User: What is the target, and where does the binder sit?

Advisor: It is a lipocalin-like domain-containing protein from Sphingobacterium, possibly just one domain of it. The site spans strands and loops, mixing acidic side chains with aromatic and aliphatic ones.

User: Here is the target: MKKAVYIMIIFVGFILSGCNKDEASKPIFEFSKDNIKQTGWKGTLRVNFKDETNEKEISLLFLDDKVGRYEYEKTQTGGFDYDVEGKLLRIWGLQSNKLEGDWMVVEFAENKLILKDELYSEQYNKTLELTRDY

And the starting design, an 84-residue helical minibinder: DLEEKATGIIDSLRELYKLSEKKPSLIGEYFSEAQLQSKIDRLEKILKEGKESGKFSKKKIKKIKRYLRIAKELSAELRALENQ

Backbone model:
Amino acid sequence: MKKAVYIMIIFVGFILSGCNKDEASKPIFEFSKDNIKQTGWKGTLRVNFKDETNEKEISLLFLDDKVGRYEYEKTQTGGFDYDVEGKLLRIWGLQSNKLEGDWMVVEFAENKLILKDELYSEQYNKTLELTRDY
Amino acid sequence: DLEEKATGIIDSLRELYKLSEKKPSLIGEYFSEAQLQSKIDRLEKILKEGKESGKFSKKKIKKIKRYLRIAKELSAELRALENQ
């Protein structure tokens, strides 16, 4: 039984167990619609299904507090609807598109945004690793 | 695609259910009420699509319905914890 593993599996840099808890929460940039609207990001979308991994380059543009635009490298562009509640980024309004999902914000900093969907599933999970573009 | 999405959600709910049995006061640290409701909504959509397309066996449909019931009970438990 690995009790410490459930906090260390994915977010080693997220949890600090020291008595100096000033770095907890990382309040510098709260993930919110106000902080991500009119921002652009680029990076990769990685999808793991069982023993297969598929990775694509992707750009995201959050146009306002409800709508965004995506572009897979040179193949497909389109719009999406989104909403933010706490550390949850919900993306929908797509059809047969791996960008659709409930993305947990794992890391949000000035120039970095890491999101994971189905974080606790070893069989099927998705990761967005993004760097600020605008 | 339906199978992949169902697998991910069911796995996530299974892990939360395990936590709720051992340390129920901690479920809110793993999932917010919003995350859990979103998983319920998505799994309901997946169930509907899988039934209409004929892609899910009766056994798979029964399993998904079971996890939907579990998720809704966990959602109520989370809400009760927040109202203390």
């Amino acid at each position: 039984m690995k009790k410490a593993v459930y906090i260390m599996i994915i977010f080693v840099g997220f949890i600090l167990s020291g008595c100096n808890k000033d770095e907890a929460s990382k309040p510098i940039f709260e993930f919110s619609k106000d902080n991500i609207k009119q921002t652009g990001w680029k990076g990769t979308l990685r999808v793991n299904f069982k023993d297969e991994t598929n990775e694509k380059e992707i750009s995201l543009l959050f146009l306002d507090d409800k709508v965004g635009r995506y572009e897979y490298e040179k193949t497909q562009t389109g719009g999406f609807d989104y909403d933010v509640e706490g550390k949850l980024l919900r993306i929908w309004g797509l059809q047969s598109n791996k960008l659709e999902g409930d993305w947990m914000v794992v890391e949000f900093a000035e120039n970095k945004l890491i999101l994971k969907d189905e974080l606790y599933s070893e069989q099927y999970n998705k990761t967005l690793e993004l760097t600020r573009d605008y | 695609d339906l199978e992949e999405k169902a697998t991910g959600i069911i796995d996530s709910l299974r892990e939360l259910y395990k936590l709720s049995e051992k340390k129920p006061s901690l479920i809110g640290e793993y999932f917010s009420e919003a995350q859990l409701q979103s998983k319920i909504d998505r799994l309901e959509k997946i169930l509907k699509e899988g039934k209409e397309s004929g892609k899910f066996s009766k056994k798979k449909i029964k399993k998904i319905k079971r996890y939907l019931r579990i998720a809704k009970e966990l959602s109520a438990e989370l809400r009760a914890l927040e109202n203390q």

How are substitutions in the binder judged?

Advisor: Each design is compared with the incumbent, the best so far. All structures and binding effects are computed, not measured.

User: What do G8→S and Y30→N do?

Advisor: The design ranks lower. In helix 1, G8 grazes the target's E118, S121 and Y124, while Y30 in helix 2 rests against the target's Y120. The variant has no reliable placement, but crowding at 8 or lost aromatic contact at 30 could be responsible.

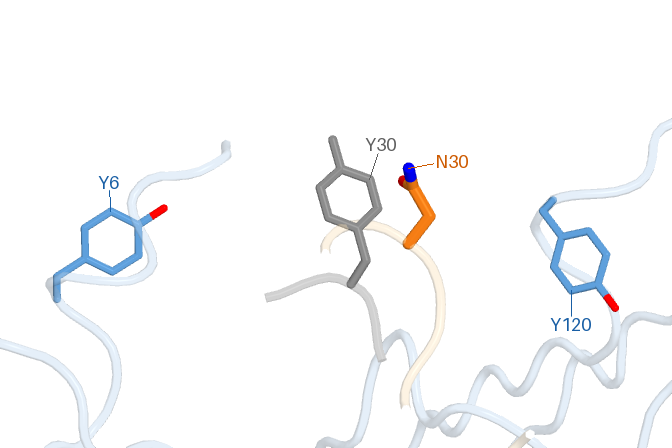
Y30→N near target Y6 and Y120, with the old side chain gray, the new one orange and target residues blue. Only one of the repeated predictions is pictured each time, with dashes for its possible hydrogen bonds; the description keeps to bonds found in a majority of the models.

User: And G8→A with S12→A?

Advisor: A large predicted loss. S12 in helix 1 hydrogen-bonds to the target's E118, which alanine's side chain cannot do, and position 8 gains bulk. The pose becomes uncertain, and either change could be the cause.

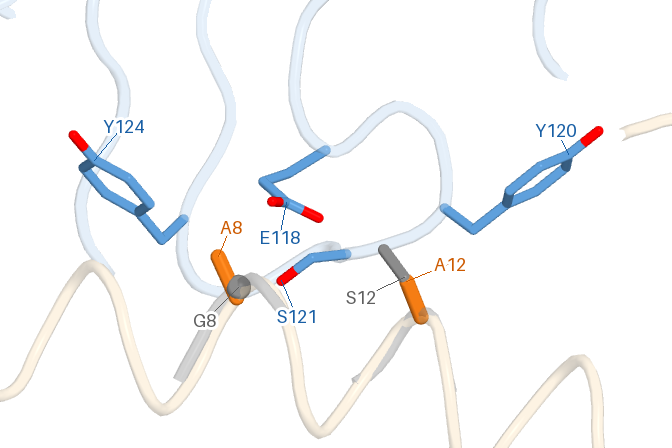
G8→A and S12→A, overlaid on the earlier pose, near target E118, Y120, S121 and Y124.

User: What about E4→I with S12→Y?

Advisor: It scores far below the incumbent, with no dependable pose. E4 in helix 1 lies against the target's F49 and Y124 and forms a salt bridge with its K98. Isoleucine removes that charge, while tyrosine may be too large for serine's place.

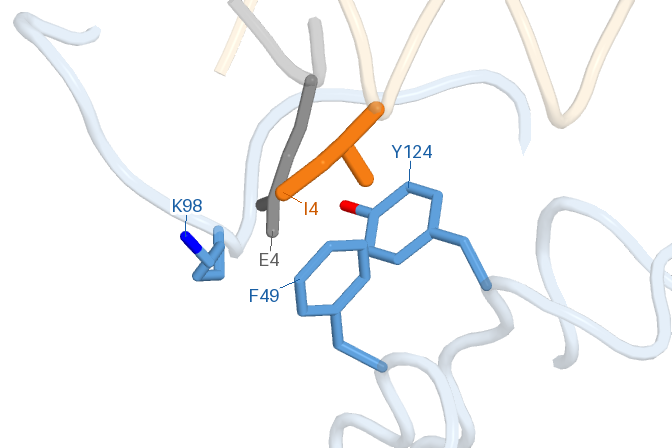
E4→I near target F49, K98 and Y124.

User: D11→Q and K39→T?

Advisor: The pair is predicted to diminish binding sharply. D11 in helix 1 hydrogen-bonds to the target's S121 and Q123, and K39 in helix 3 pairs with its acidic D117 and E118. Both positions lose their charge, and the variant cannot be placed reliably.

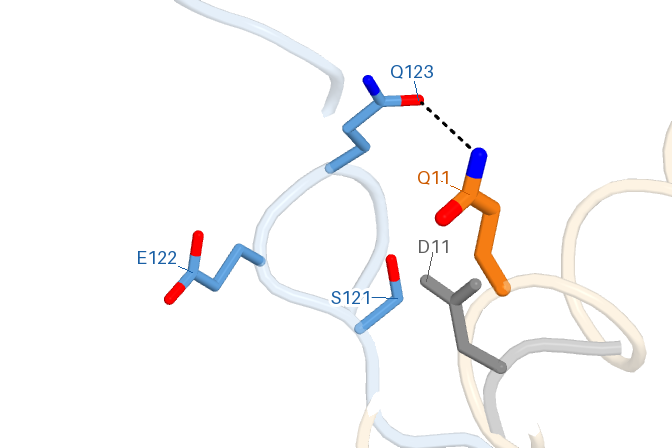
D11→Q near target S121, E122 and Q123.

User: How does D11→E fare alone?

Advisor: It ranks lower, and its pose is uncertain. The charge is preserved, so the hydrogen bonds to the target's S121 and Q123 probably depend on aspartate's shorter reach.

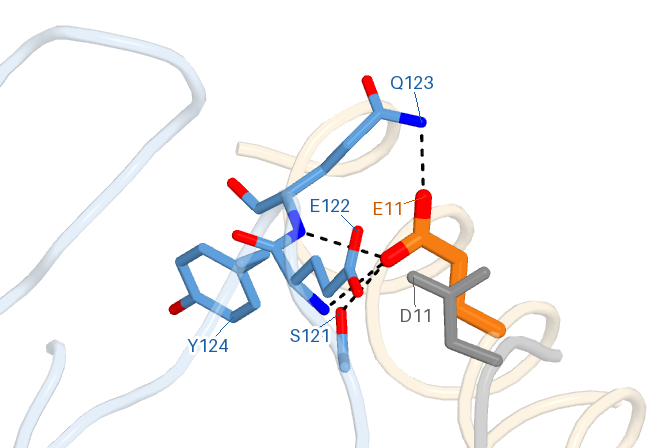
D11→E near target S121, E122, Q123 and Y124.

User: What about Q35→M with S38→A?

Advisor: A predicted gain, making this the incumbent. In helix 3, Q35 touches the target's L88, whereas methionine also reaches M104, plausibly a better match for that nonpolar patch. A38 trades serine's hydrogen bond with the target's D102 for simple contact.

Nearby, the binder's K39 gains a hydrogen bond to D102's backbone. Its R42 loses backbone hydrogen bonds to the target's I91 and G101, but escapes the like charge of R90. Neither substitution can take sole credit.

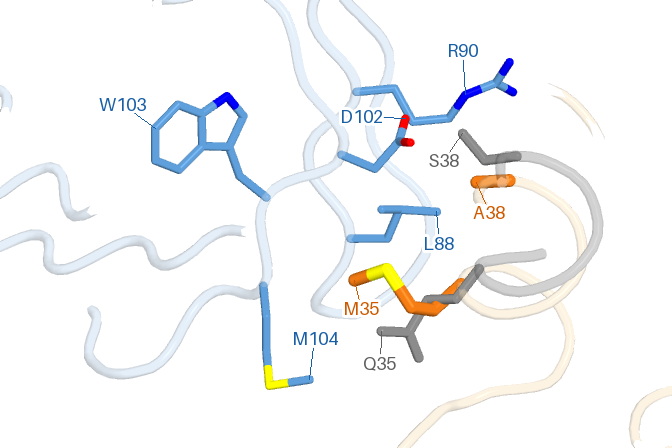
Q35→M and S38→A near target L88, R90, D102, W103 and M104.

User: T7→E with G8→A?

Advisor: This ranks far lower, without a trustworthy pose. The binder's T7 rests on the target's Q123. Glutamate adds length and charge there, while alanine may again crowd position 8.

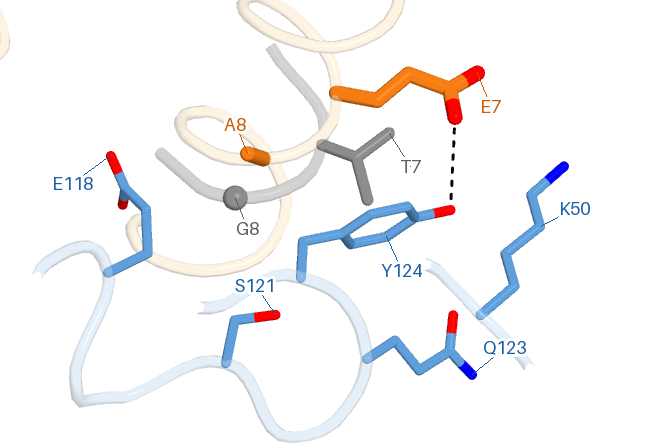
T7→E and G8→A near target K50, E118, S121, Q123 and Y124.

User: What does K39→E do?

Advisor: It brings a large predicted loss. In the incumbent, K39 forms salt bridges with the target's D102, D117 and E118. The variant's placement is unresolved, but an acid would likely be repelled by this cluster.

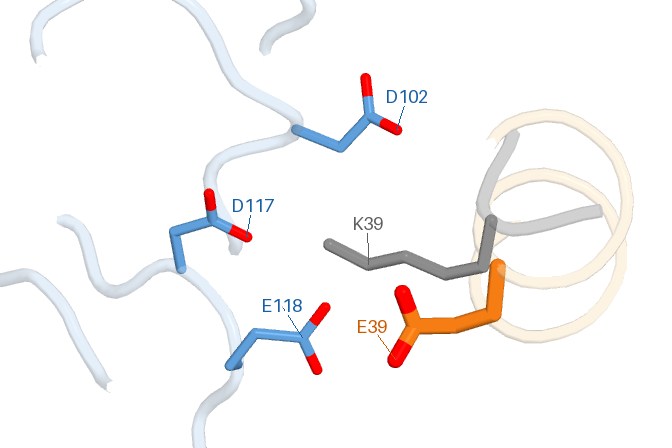
K39→E near target D102, D117 and E118.

User: And A38→E with R42→S?

Advisor: The design scores far below the incumbent and has no settled pose. A38 touches the target's D102, and R42 in helix 3 pairs with both E100 and D102. Adding an acid and removing a base could each be costly on this negative surface.

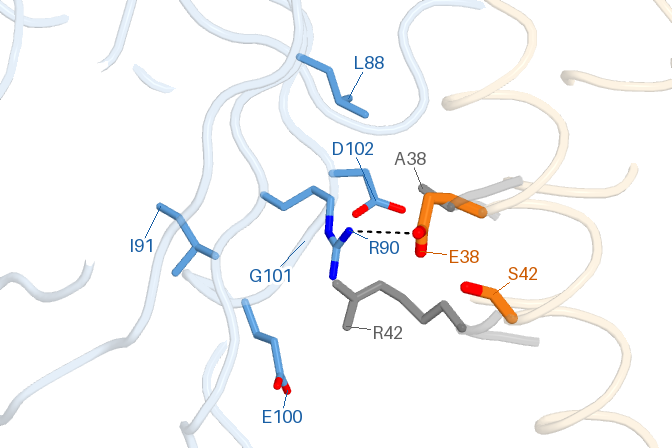
A38→E and R42→S near target L88, R90, I91, E100, G101 and D102.

User: G8→R by itself?

Advisor: It is predicted to diminish binding greatly, leaving the pose uncertain. Glycine's light contact with the target's E118, S121 and Y124 may reflect a gap too tight for a side chain, which would also fit the serine and alanine designs.

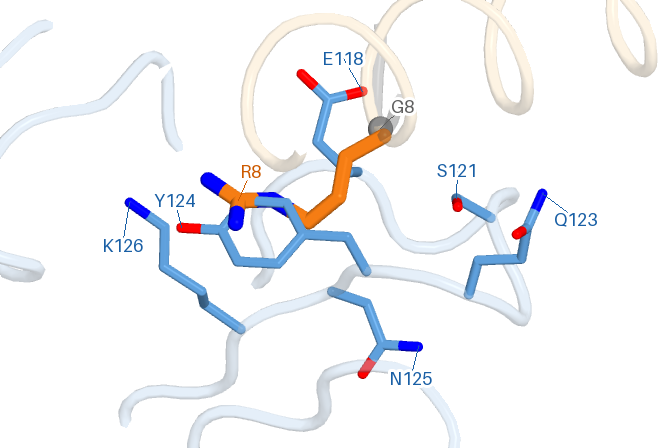
G8→R, overlaid on the earlier pose, near target E118, S121, Q123, Y124, N125 and K126.

User: How about D11→R?

Advisor: A large predicted loss, with no reliable placement. Arginine cannot mimic aspartate as a hydrogen-bond acceptor for the target's S121 and Q123. Together with the glutamate and glutamine designs, this suggests a need for a short acceptor.

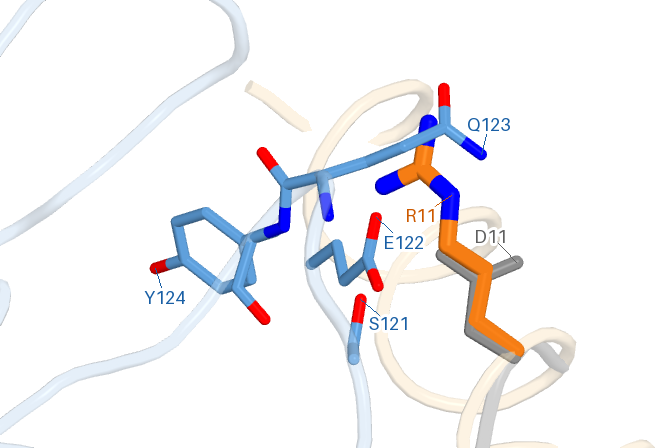
D11→R, overlaid on the earlier pose, near target S121, E122, Q123 and Y124.

User: What do E4→I and S12→Y do in the current incumbent?

Advisor: Again the design ranks far lower, with an uncertain pose. The binder's E4 still pairs with the target's K98, and S12 with E118, so the helix 3 changes apparently cannot compensate for disturbing these links.

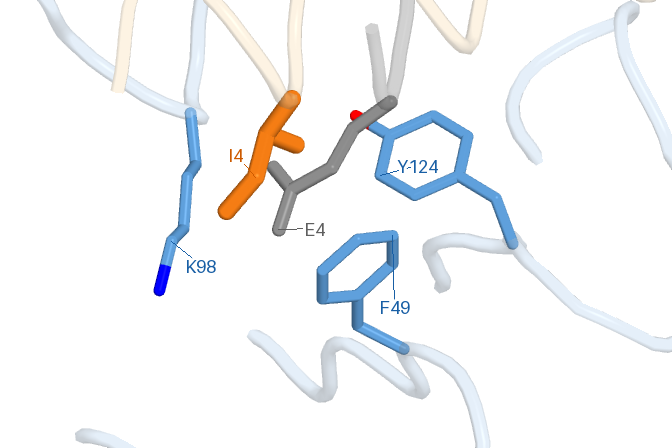
E4→I near target F49, K98 and Y124.

User: A38→M?

Advisor: It scores far below the incumbent and cannot be placed with confidence. Alanine sits against the target's D102. Serine also fits here, whereas the methionine and glutamate designs lose their pose, suggesting limited room.

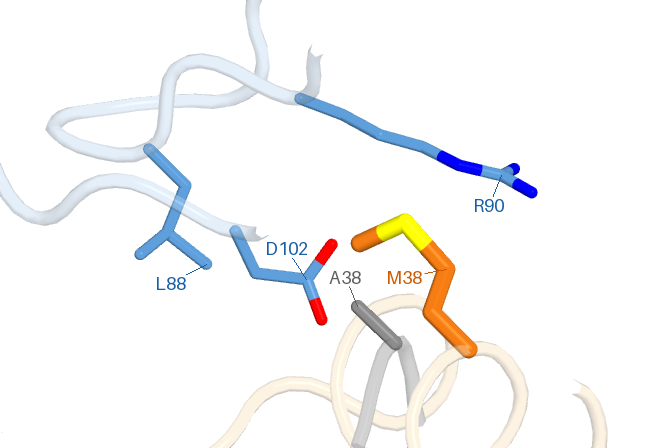
A38→M near target L88, R90 and D102.

User: What about E15→K?

Advisor: It is predicted to boost binding and becomes the incumbent. E15 in helix 1 leans on the target's Y120. Lysine keeps that contact, hydrogen-bonds to Y120's backbone and forms a salt bridge with E122, so a positive charge seems to suit this acidic loop. Meanwhile, the binder's D11 shifts a hydrogen bond from the target's Q123 to E122's backbone.

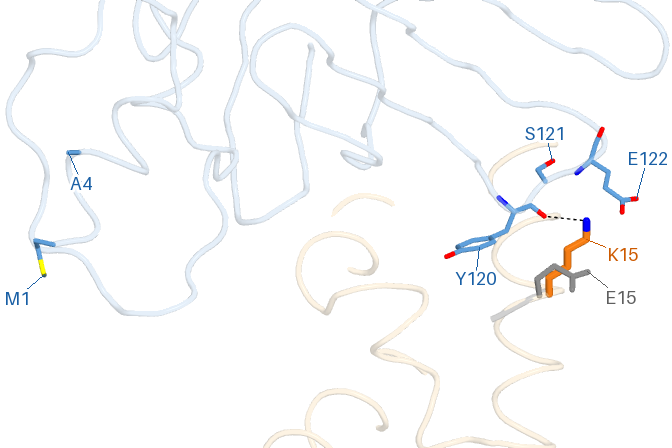
E15→K near target M1, A4, Y120, S121 and E122.

User: R14→K with R42→Q?

Advisor: This ranks far lower. Binder position 14 makes no lasting contact with either side chain. Q42 hydrogen-bonds to the target's D102 but lacks arginine's salt bridges to E100 and D102. The binder's M35 also loses contact with L88 and D102, and K39 loses its backbone hydrogen bond. Position 42 is the likelier cause, though it is not isolated.

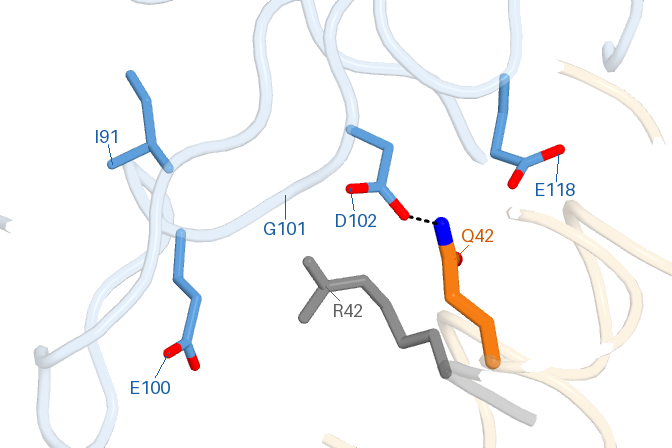
R42→Q near target I91, E100, G101, D102 and E118.

User: And K5→M with L19→V?

Advisor: The design scores above the incumbent and replaces it. In helix 1, K5 brushes the target's E100 and Y124, and methionine brushes only Y124. Position 19 has no persistent contact before or after. The binder's D11 returns from E122's backbone to Q123, and K15 loses its hydrogen bond to Y120. These contacts do not explain the predicted gain.

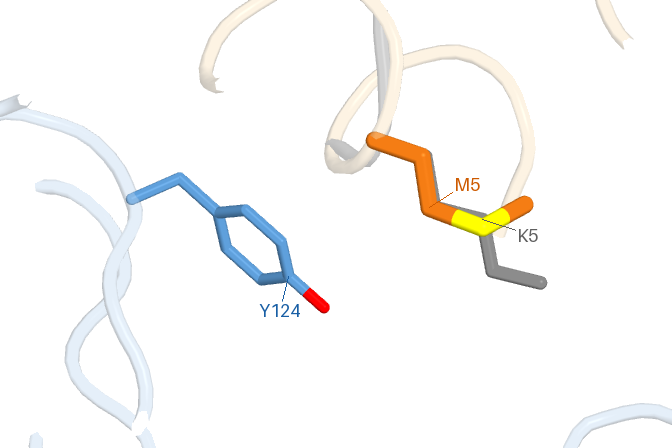
K5→M near target Y124, with the old binder overlaid on the new pose.

User: E4→D with A34→V?

Advisor: A large predicted loss. D4 keeps glutamate's contacts with the target's F49, Y124 and K98, and V34 in helix 3 touches its E85 as alanine does. Elsewhere, the binder's D11 switches back to E122's backbone, K15 regains its hydrogen bond to Y120, and M35 loses contact with D102. These small shifts leave the size of the drop unexplained.

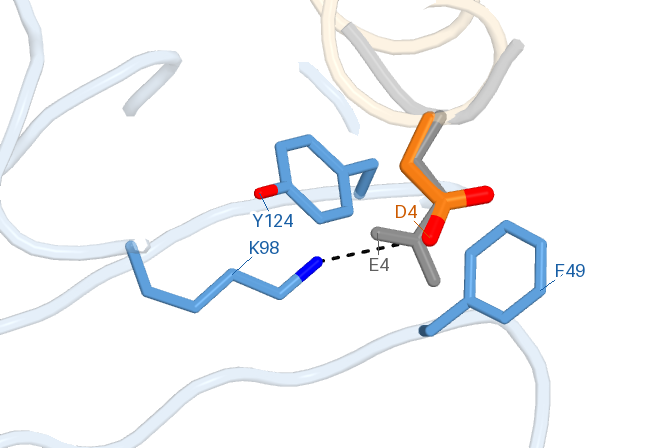
E4→D near target F49, K98 and Y124.

User: Which design is best overall?

Advisor: The one carrying K5→M, E15→K, L19→V, Q35→M and S38→A. It ranks far higher than the start and has a confidently predicted interface.

Its sequence is: DLEEMATGIIDSLRKLYKVSEKKPSLIGEYFSEAMLQAKIDRLEKILKEGKESGKFSKKKIKKIKRYLRIAKELSAELRALENQ

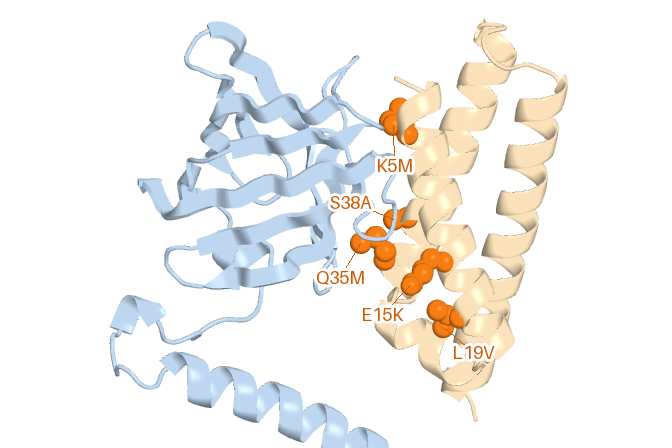
The final complex, with the target pale blue, the binder pale orange and side chains that differ from the start as orange spheres.

User: What does this target want from a binder?

Advisor: Along helix 3, the predictions favor positive side chains facing the target's acids: K39 at D102, D117 and E118, and R42 at E100 and D102. The binder's K45 also pairs with E100, though it is never varied. Nonpolar M35 against the target's L88 and M104 is favored together with a small A38.

Along helix 1, they favor glycine at 8, aspartate at 11 and lysine at 15, although K15's clear contact in the final model is with the target's Y120 rather than E122. The best design also keeps E4 by the target's K98, S12 by E118 and, beyond this helix, Y30 and F31 against Y120. Their individual contributions are not isolated.

The predictions argue against bulk at binder positions 8 and 38, longer side chains at 11, an acid at 39 and, less directly, losing the positive charge at 42.